Interviewer: The target is a type II toxin-antitoxin system RelE family toxin from Piscirickettsia: MPTYELRFKKSAIKDLTKITKSLPKSKRRLLKEQIDSLSYNPQPENSKKLKGYDSLYRVNMDNYRVVYTIEKGCIYIIEVILVAHRGEVYKLLKQMKVT

The starting antibody Fv, numbered sequentially along each chain, is: VH: EVQLVQSGAEVKKPGASVKVSCKASGYTFTNYYMYWVRQAPGQGLEWIGEINPKNGNTNFNEKFKSRATLTVDTSTSTAYLELSSLRSEDTAVYYCARGSRLDYWGQGTLVTVSS VL: DIQMTQSPSSLSASVGDRVTITCKASQNVIRKLAWFQQKPGKAPKGLIYSAKRLESGVPSRFSGSGSGTDFTLTISSLQPEDFATYYCQQYVLIELTFGQGTKVEIK

Backbone model:
């Protein structure tokens, strides 16, 4: 019932822009729709909490992962922090010093 | 039912500071970020900053970062914008607005900066 | 920052006309795009959010479309109360930015 405010780190928008430019139109649409749906369901069936991190989640879209945080309680916010190829998520998260 | 009621118009000299208040009602104050936006006469809209009323964390438009302060008083459901070192180009109507899509706006506060 | 560019800057139209206003973002804003109406001396009023969703109480003659970088606000049949300035706004980033506005005037 509550709708989450969905927002992005600047780097995540740059990642998303690069990735969507390299995707077929149909896959671009699916990725965007998956991201948008987080505002209504922050933990869909294809989501997973990332091991080794306190509050990071990811959703799968083909070979890509959208990594985000969920803030609950009185303020409902999802911040997308990374969009990357599935094999690069943990490497990139370490480089960003995310905990 | 959601209402944001702002303090009255201000006239200031260059170099002074101004503090604008925004009292919220009709919703749980700590459930939404509060945003501040201004509009110079005859001009468009310019974002100043945001505040998380739950923990006081802020983010600012770089243009205002050194001169703007955002605070809240959760006991009165009131947000505040303070802008220091005023210049004539700071003459504008200042608005508070709720949430990132700005779904509810205060009535605006005219701040006039003139020598 | 993401620059938002509206077209046209102003237009003249008659009651009953179909009016189209465009908004172009310098970077991908996905669908985090809102449209506002502002009349002289008044605060802006939300019309559309998420590119195409109507705010409560907004007449169905208003519609929005687009995603990514190119967005459109359409008024299907202009009414006398629709003469105003319209702004687009992105809220994909923390740093909110607005288009420069489009003034819709009566012909």
């Amino acid at each position: 019932m509550p709708t989450y405010e969905l927002r992005f780190k600047k780097s995540a928008i740059k990642d998303l822009t690069k990735i969507t430019k390299s995707l077929p139109k149909s896959k671009r649409r699916l990725l965007k729709e998956q991201i948008d749906s987080l505002s209504y369901n922050p933990q869909p069936e294809n989501s997973k909490k990332l091991k080794g991190y306190d509050s990071l989640y990811r959703v799968n879209m083909d070979n890509y992962r959208v990594v985000y945080t969920i803030e609950k309680g009185c303020i409902y916010i999802i911040e997308v922090i990374l969009v990357a190829h599935r094999g690069e998520v943990y490497k990139l998260l370490k480089q960003m010093k995310v905990t | 039912e959601v209402q944001l009621v702002q303090s009255g118009a201000e006239v200031k000299k260059p170099g002074a500071s101004v503090k604008v208040s925004c009292k919220a009602s009709g919703y749980t104050f700590t459930n939404y970020y509060m945003y501040w936006v201004r509009q110079a006469p005859g001009q468009g809209l310019e974002w100043i900053g945001e505040i998380n009323p739950k923990n006081g964390n802020t983010n600012f438009n770089e243009k205002f970062k050194s001169r703007a302060t955002l605070t809240v008083d959760t006991s009165t459901s009131t947000a505040y914008l303070e802008l220091s070192s005023l210049r004539s180009e700071d003459t504008a109507v200042y608005y508070c607005a709720r949430g990132s899509r700005l779904d509810y706006w205060g009535q605006g506060t005219l701040v006039t900066v003139s020598s | 920052d993401i620059q938002m560019t509206q077209s046209p800057s102003s237009l003249s139209a008659s009651v009953g006309d179909r009016v189209t206003i465009t908004c172009k973002a310098s970077q991908n804003v996905i669908r985090k795009l809102a449209w506002f109406q502002q009349k002289p001396g008044k605060a802006p009023k939300g019309l559309i959010y998420s590119a195409k969703r109507l705010e409560s109480g907004v007449p169905s003659r208003f519609s929005g479309s687009g995603s990514g970088t190119d967005f459109t606000l359409t008024i299907s049949s202009l009414q006398p109360e629709d003469f105003a300035t319209y702004y687009c706004q992105q809220y994909v980033l923390i740093e909110l930015t607005f288009g420069q506005g489009t003034k819709v005037e009566i012909k």

Designer: All structures and changes in binding here are computed predictions, not measurements.

Interviewer: With H: marking the antibody's heavy chain and L: its light chain, how does L:Ile30Leu + L:Ile94Pro fare?

Designer: It scores below the starting design, which remains the template. L:Ile30 rests against the target's Phe8, Ile13 and Leu16, and L:Ile94 against its Arg7. The candidate has no reliable predicted pose, so contacts cannot explain the loss. Proline may constrain CDR-L3 unfavorably, but neither mutation is isolated.

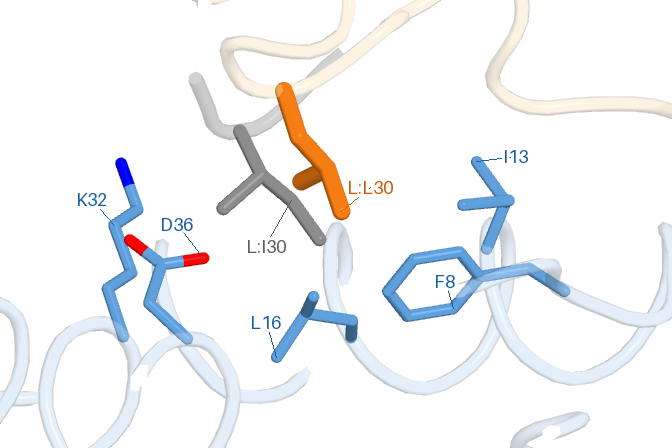
L:Ile30Leu near target Phe8, Ile13 and Leu16, with the old side chain gray, the new one orange and target residues blue. These views use one predicted model apiece and draw its polar contacts as dashes; the discussion ignores those that don't recur across predictions.

Interviewer: What about H:Ser100Lys?

Designer: This is expected to reduce affinity, so the template stays. The serine, in CDR-H3, makes a backbone hydrogen bond with Glu5 on a target strand. Lysine might seem a natural partner for glutamate, but the modelled pose is too uncertain to show any pairing. The site may suit a smaller residue.

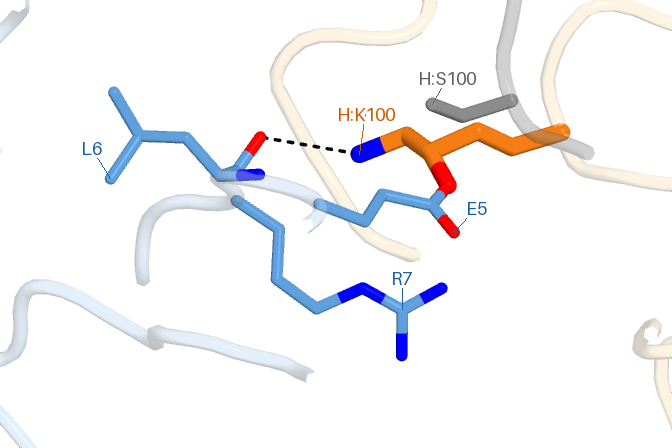
H:Ser100Lys beside target Glu5, Leu6 and Arg7.

Interviewer: And H:Asn31Arg + H:Tyr33Phe + L:Lys32Arg + L:Ile94Thr?

Designer: Together they are predicted to stabilize the complex, and this becomes the template. In CDR-L1, L:Lys32 only leans on target Leu6. Arginine, with its several hydrogen-bond donors, also bonds to the Leu6 backbone and forms a salt bridge with Asp36.

In CDR-H1, H:Arg31 trades contact with Cys74 for hydrogen bonds to Met1 and Thr3. H:Phe33 loses tyrosine's bond to Arg7 but keeps its packing and adds Glu5. L:Thr94 only grazes Arg7, while the unchanged L:Arg31 gains a salt bridge with Glu33. No single mutation can take the credit.

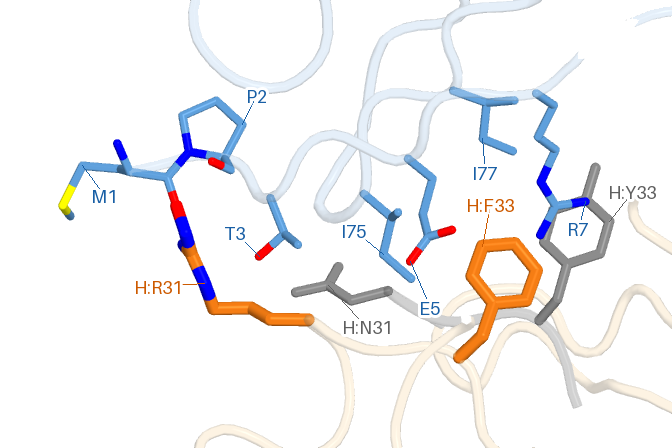
H:Tyr33Phe and H:Asn31Arg among target Met1, Thr3, Glu5, Arg7, Ile75 and Ile77.

Interviewer: What comes of H:Phe33Leu + H:Glu50Asn + L:Arg32Asn + L:Arg53Gln?

Designer: The candidate scores below the template and is set aside. H:Leu33 keeps only Ile77 of the ring's four target partners. Neutral asparagines give up the salt bridges from H:Glu50 to Arg7 and L:Arg32 to Asp36, and L:Gln53 loses a faint contact with Tyr40. Reduced packing and charge pairing could both contribute.

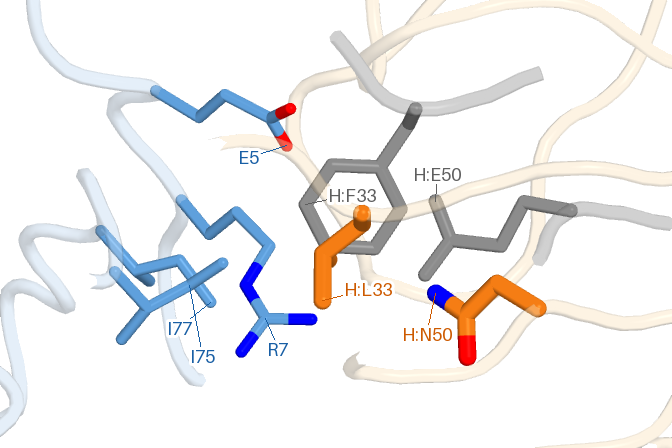
H:Phe33Leu and H:Glu50Asn near target Glu5, Arg7, Ile75 and Ile77.

Interviewer: How about H:Phe33Glu + H:Glu50Trp + H:Ser100Lys + L:Arg31Tyr?

Designer: A large drop in affinity is expected, so none is kept. H:Glu33 pairs with target Arg7 but sits close to Glu5, where like charges may repel. H:Trp50 loses the Arg7 salt bridge and finds no stable partner. H:Lys100 lies against Glu5 and bonds to the Leu6 backbone instead. L:Tyr31 exchanges the Glu33 salt bridge for packing on Lys32 and a hydrogen bond to Asp36. Those new contacts apparently fail to offset the losses.

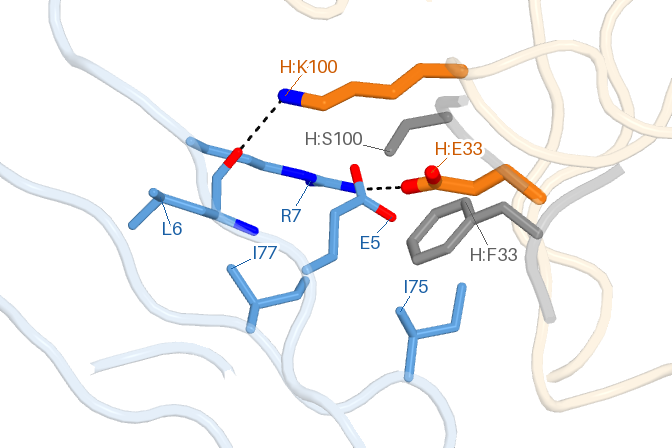
H:Phe33Glu and H:Ser100Lys beside target Glu5, Leu6, Arg7 and Ile75.

Interviewer: What does H:Thr30Ala + H:Pro53Thr + L:Tyr91Thr + L:Glu95Gln do?

Designer: It is predicted to destabilize the complex sharply, and the template stands. Both heavy-chain positions merely brush target Ile75, before and after. In CDR-L3, L:Thr91 loses a light touch on Leu6, and L:Gln95 lacks the charge that paired with Lys10. That lost salt bridge may matter, as may altered loop shapes, but the contacts only partly explain so large a fall.

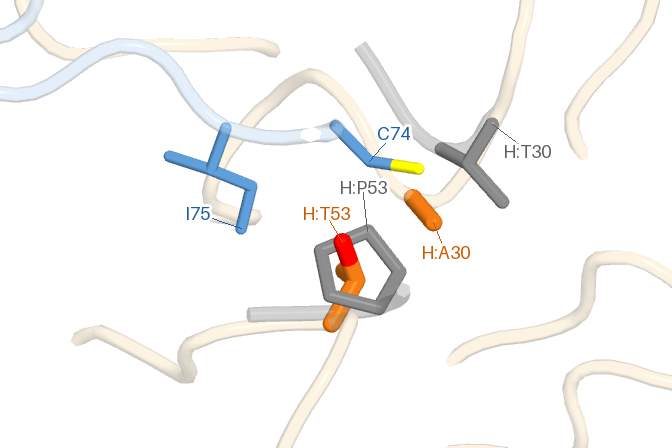
H:Thr30Ala and H:Pro53Thr near target Cys74 and Ile75.

Interviewer: And L:Arg32Trp by itself?

Designer: That scores far below the template, so arginine stays. Tryptophan contacts target Leu6, Phe8, Ile35 and Asp36, and even hydrogen bonds to Asp36. However, the salt bridge and the bond to the Leu6 backbone disappear, and the pose shifts. This single mutation suggests that the position needs arginine's charge and bonding geometry more than extra surface.

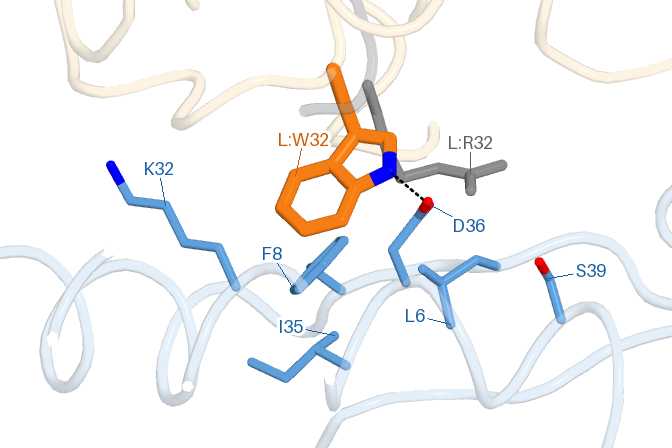
L:Arg32Trp among target Leu6, Phe8, Ile35 and Asp36.

Interviewer: What happens with L:Asn28Pro + L:Arg53Lys?

Designer: The pair is expected to reduce affinity greatly and is dropped. L:Asn28 skims the target helix around Ile13 and Thr17, while L:Arg53, in CDR-L2, hardly reaches Tyr40. No trustworthy pose emerges afterward. Proline could distort CDR-L1, but the cause remains unresolved.

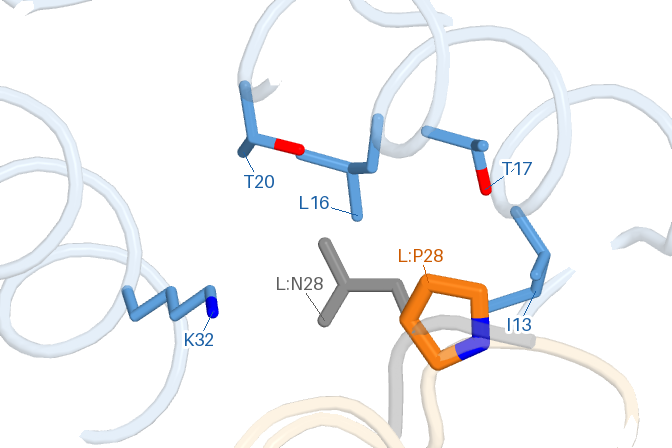
L:Asn28Pro near target Ile13, Leu16, Thr17 and Thr20.

Interviewer: How does L:Ile30Leu + L:Arg31Trp compare?

Designer: It scores above the template and replaces it. L:Trp31 gives up the salt bridge with target Glu33 to lie against Phe8, Lys32, Ile35 and Asp36, with a hydrogen bond to Asp36. Its broad ring plausibly suits this partly hydrophobic patch, and here L:Arg32 is retained next door. L:Leu30 keeps Phe8 and Leu16 but lets go of Lys32.

The pose shifts too. H:Phe33 moves from Ile75 and Ile77 to Cys74, H:Asn52 bonds to the Lys72 backbone, and L:Asn28 bonds to Thr17. The gain belongs to the pair, though it shows that leucine is tolerated at L:30.

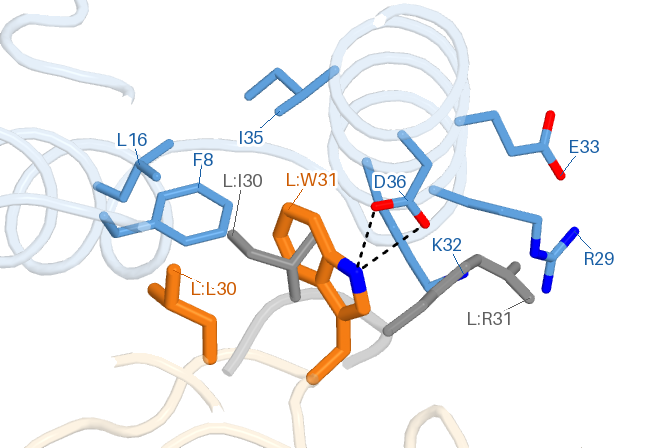
L:Arg31Trp and L:Ile30Leu beside target Phe8, Leu16, Lys32, Glu33, Ile35 and Asp36.

Interviewer: What about H:Ser100Val?

Designer: The prediction is a strongly destabilized complex, so serine remains. In this template it hydrogen bonds to target Glu5 through both backbone and side chain. Valine has no hydroxyl and simply sits against Glu5. The bonds from H:Asn52 to Lys72 and L:Val92 to Phe8 also vanish. Taken with the lysine result, this suggests that a small polar residue helps seat the whole interface.

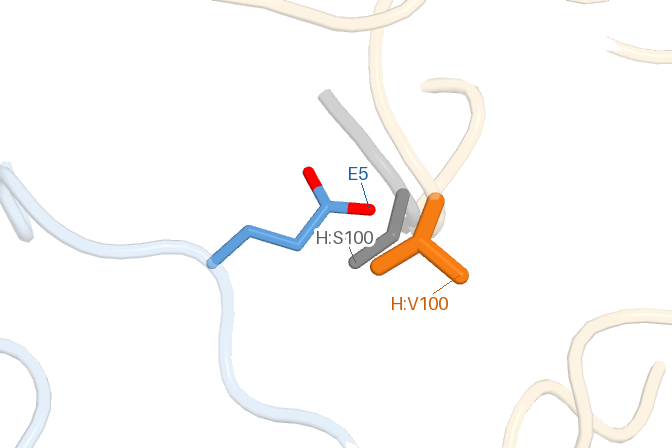
H:Ser100Val next to target Glu5.

Interviewer: And H:Arg31Lys + H:Phe33Tyr + L:Leu93Phe + L:Thr94Val?

Designer: These score well below the template, a large loss, and are discarded. H:Tyr33 keeps target Glu5 but loses Gly73 and Cys74, perhaps because its hydroxyl fits poorly in this pose. H:Lys31 still meets Thr3, L:Val94 still meets Arg7, and L:Phe93 gains packing on Ile13. Such modest changes do not fully account for the result.

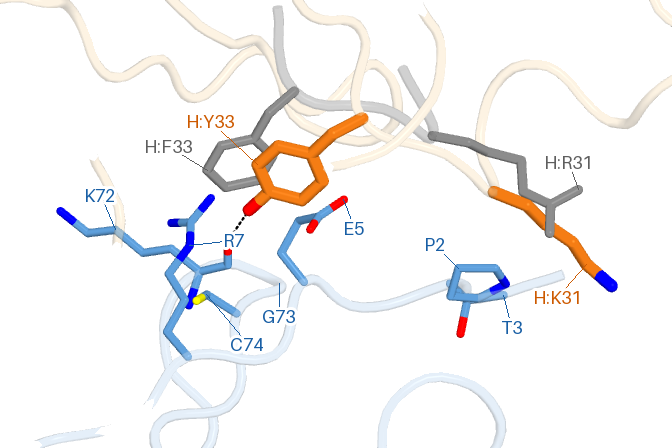
H:Phe33Tyr and H:Arg31Lys near target Thr3, Glu5, Gly73 and Cys74.

Interviewer: Where does H:Tyr32Phe + H:Phe33Pro + L:Trp31Phe + L:Tyr91Phe land?

Designer: Far below the template, which carries on unchanged. L:Phe31 retains only target Lys32, and it lacks the ring nitrogen that bonded to Asp36. H:Phe32 leaves Met1, H:Pro33 swaps Gly73 and Cys74 for Ile75, and L:Phe91 no longer grazes Leu6. The pose shifts, breaking hydrogen bonds to Arg7 and Lys72. Losing tryptophan is a plausible cause among several.

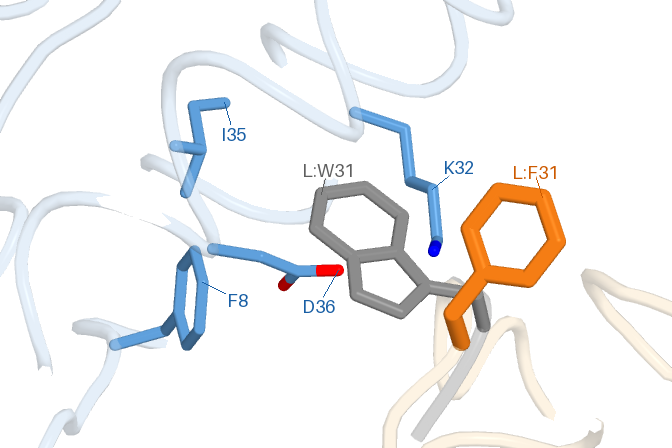
L:Trp31Phe beside target Phe8, Lys32, Ile35 and Asp36.

Interviewer: What does L:Leu93Thr do?

Designer: It is expected to enhance affinity, giving a new template. Leucine only brushes target Phe8, Lys10 and Ile13, and threonine only brushes Arg7, so no strong new contact explains the gain. A smaller polar residue may suit this loosely packed part of CDR-L3.

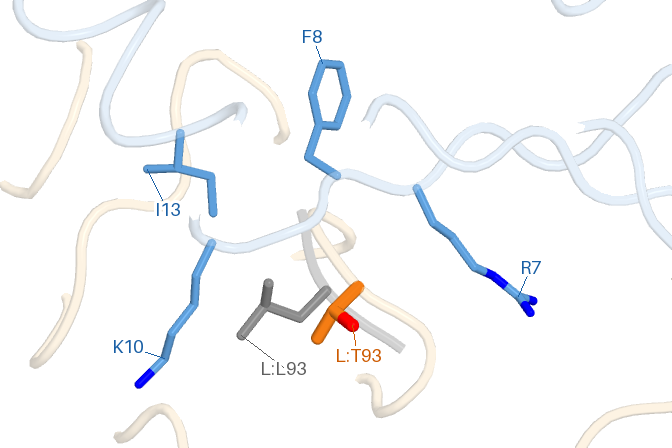
L:Leu93Thr near target Arg7, Phe8, Lys10 and Ile13.

Interviewer: How about H:Glu50Thr + H:Asn55Asp + H:Gly99Asn + L:Leu30Trp?

Designer: The candidate scores about level with the template, which is retained. L:Trp30 leaves target Phe8 and Ile13, keeps Leu16, and reaches Ile19, Arg28, Leu31 and Lys32. H:Thr50 forfeits the Arg7 salt bridge, while H:Asp55 and H:Asn99 stay marginal to Lys72 and Glu5. Gains and losses may cancel, and that salt bridge appears dispensable in this combination.

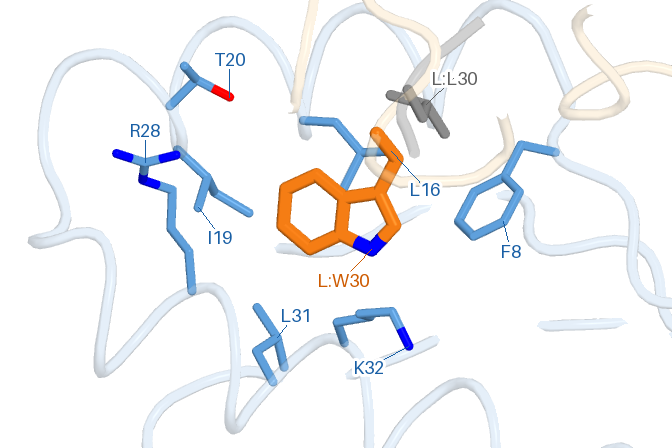
L:Leu30Trp among target Phe8, Leu16, Ile19, Arg28, Leu31 and Lys32.

Interviewer: And H:Gly99Ser + L:Lys52Asp?

Designer: Predicted affinity is essentially unchanged, so the template stays. H:Ser99, like glycine, scarcely touches target Glu5. L:Lys52 has no lasting contact, whereas aspartate forms a salt bridge with target Lys32, and L:Ser50 gains a backbone bond to it. Competition from water may limit what these contacts are worth.

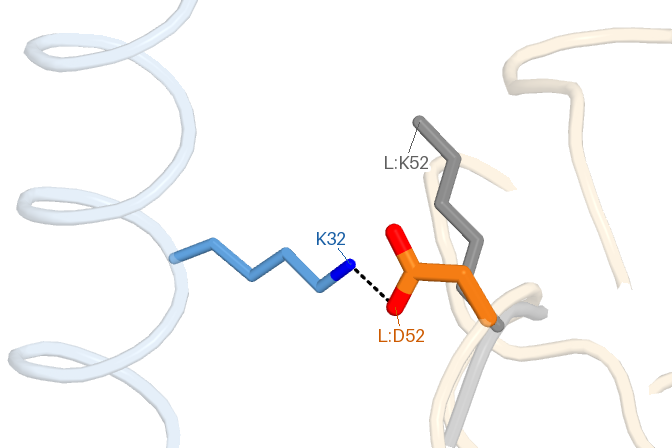
L:Lys52Asp beside target Lys32.

Interviewer: Which design is best overall?

Designer: The one carrying H:Asn31Arg + H:Tyr33Phe + L:Ile30Leu + L:Arg31Trp + L:Lys32Arg + L:Leu93Thr + L:Ile94Thr. It scores far above the start, with a confidently predicted interface.

Its sequence is: VH: EVQLVQSGAEVKKPGASVKVSCKASGYTFTRYFMYWVRQAPGQGLEWIGEINPKNGNTNFNEKFKSRATLTVDTSTSTAYLELSSLRSEDTAVYYCARGSRLDYWGQGTLVTVSS VL: DIQMTQSPSSLSASVGDRVTITCKASQNVLWRLAWFQQKPGKAPKGLIYSAKRLESGVPSRFSGSGSGTDFTLTISSLQPEDFATYYCQQYVTTELTFGQGTKVEIK

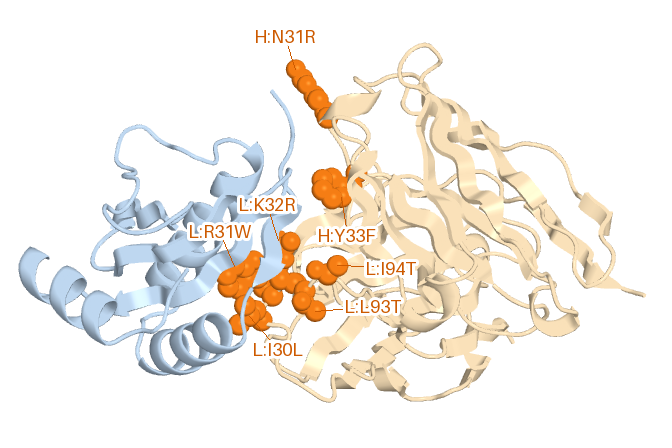
The whole final complex, with the target pale blue, the binder pale orange and side chains that differ from the start as orange spheres.

Interviewer: What does this target want from a binder?

Designer: The predictions favor hydrogen bonds along the target strand from Glu5 to Phe8, with hydrophobic packing beside it. The clearest preferences are a small hydroxyl at H:100 for Glu5 and arginine at L:32 for Asp36 and the Leu6 backbone. L:Val92 adds a backbone bond to Phe8, while H:Tyr35, H:Glu50 and L:Thr94 give Arg7 polar partners.

Leucine at L:30 and tryptophan at L:31 cover the patch around Phe8, Leu16 and Ile35, and phenylalanine at H:33 meets Glu5, Gly73 and Cys74, although these choices are supported only in combination. Threonine is favored over leucine at L:93.

The predictions argue against valine or lysine at H:100 and tryptophan at L:32. More tentatively, they discourage new loop prolines and an acidic side chain next to Glu5. Extra contacts or a new salt bridge do not by themselves ensure better predicted binding.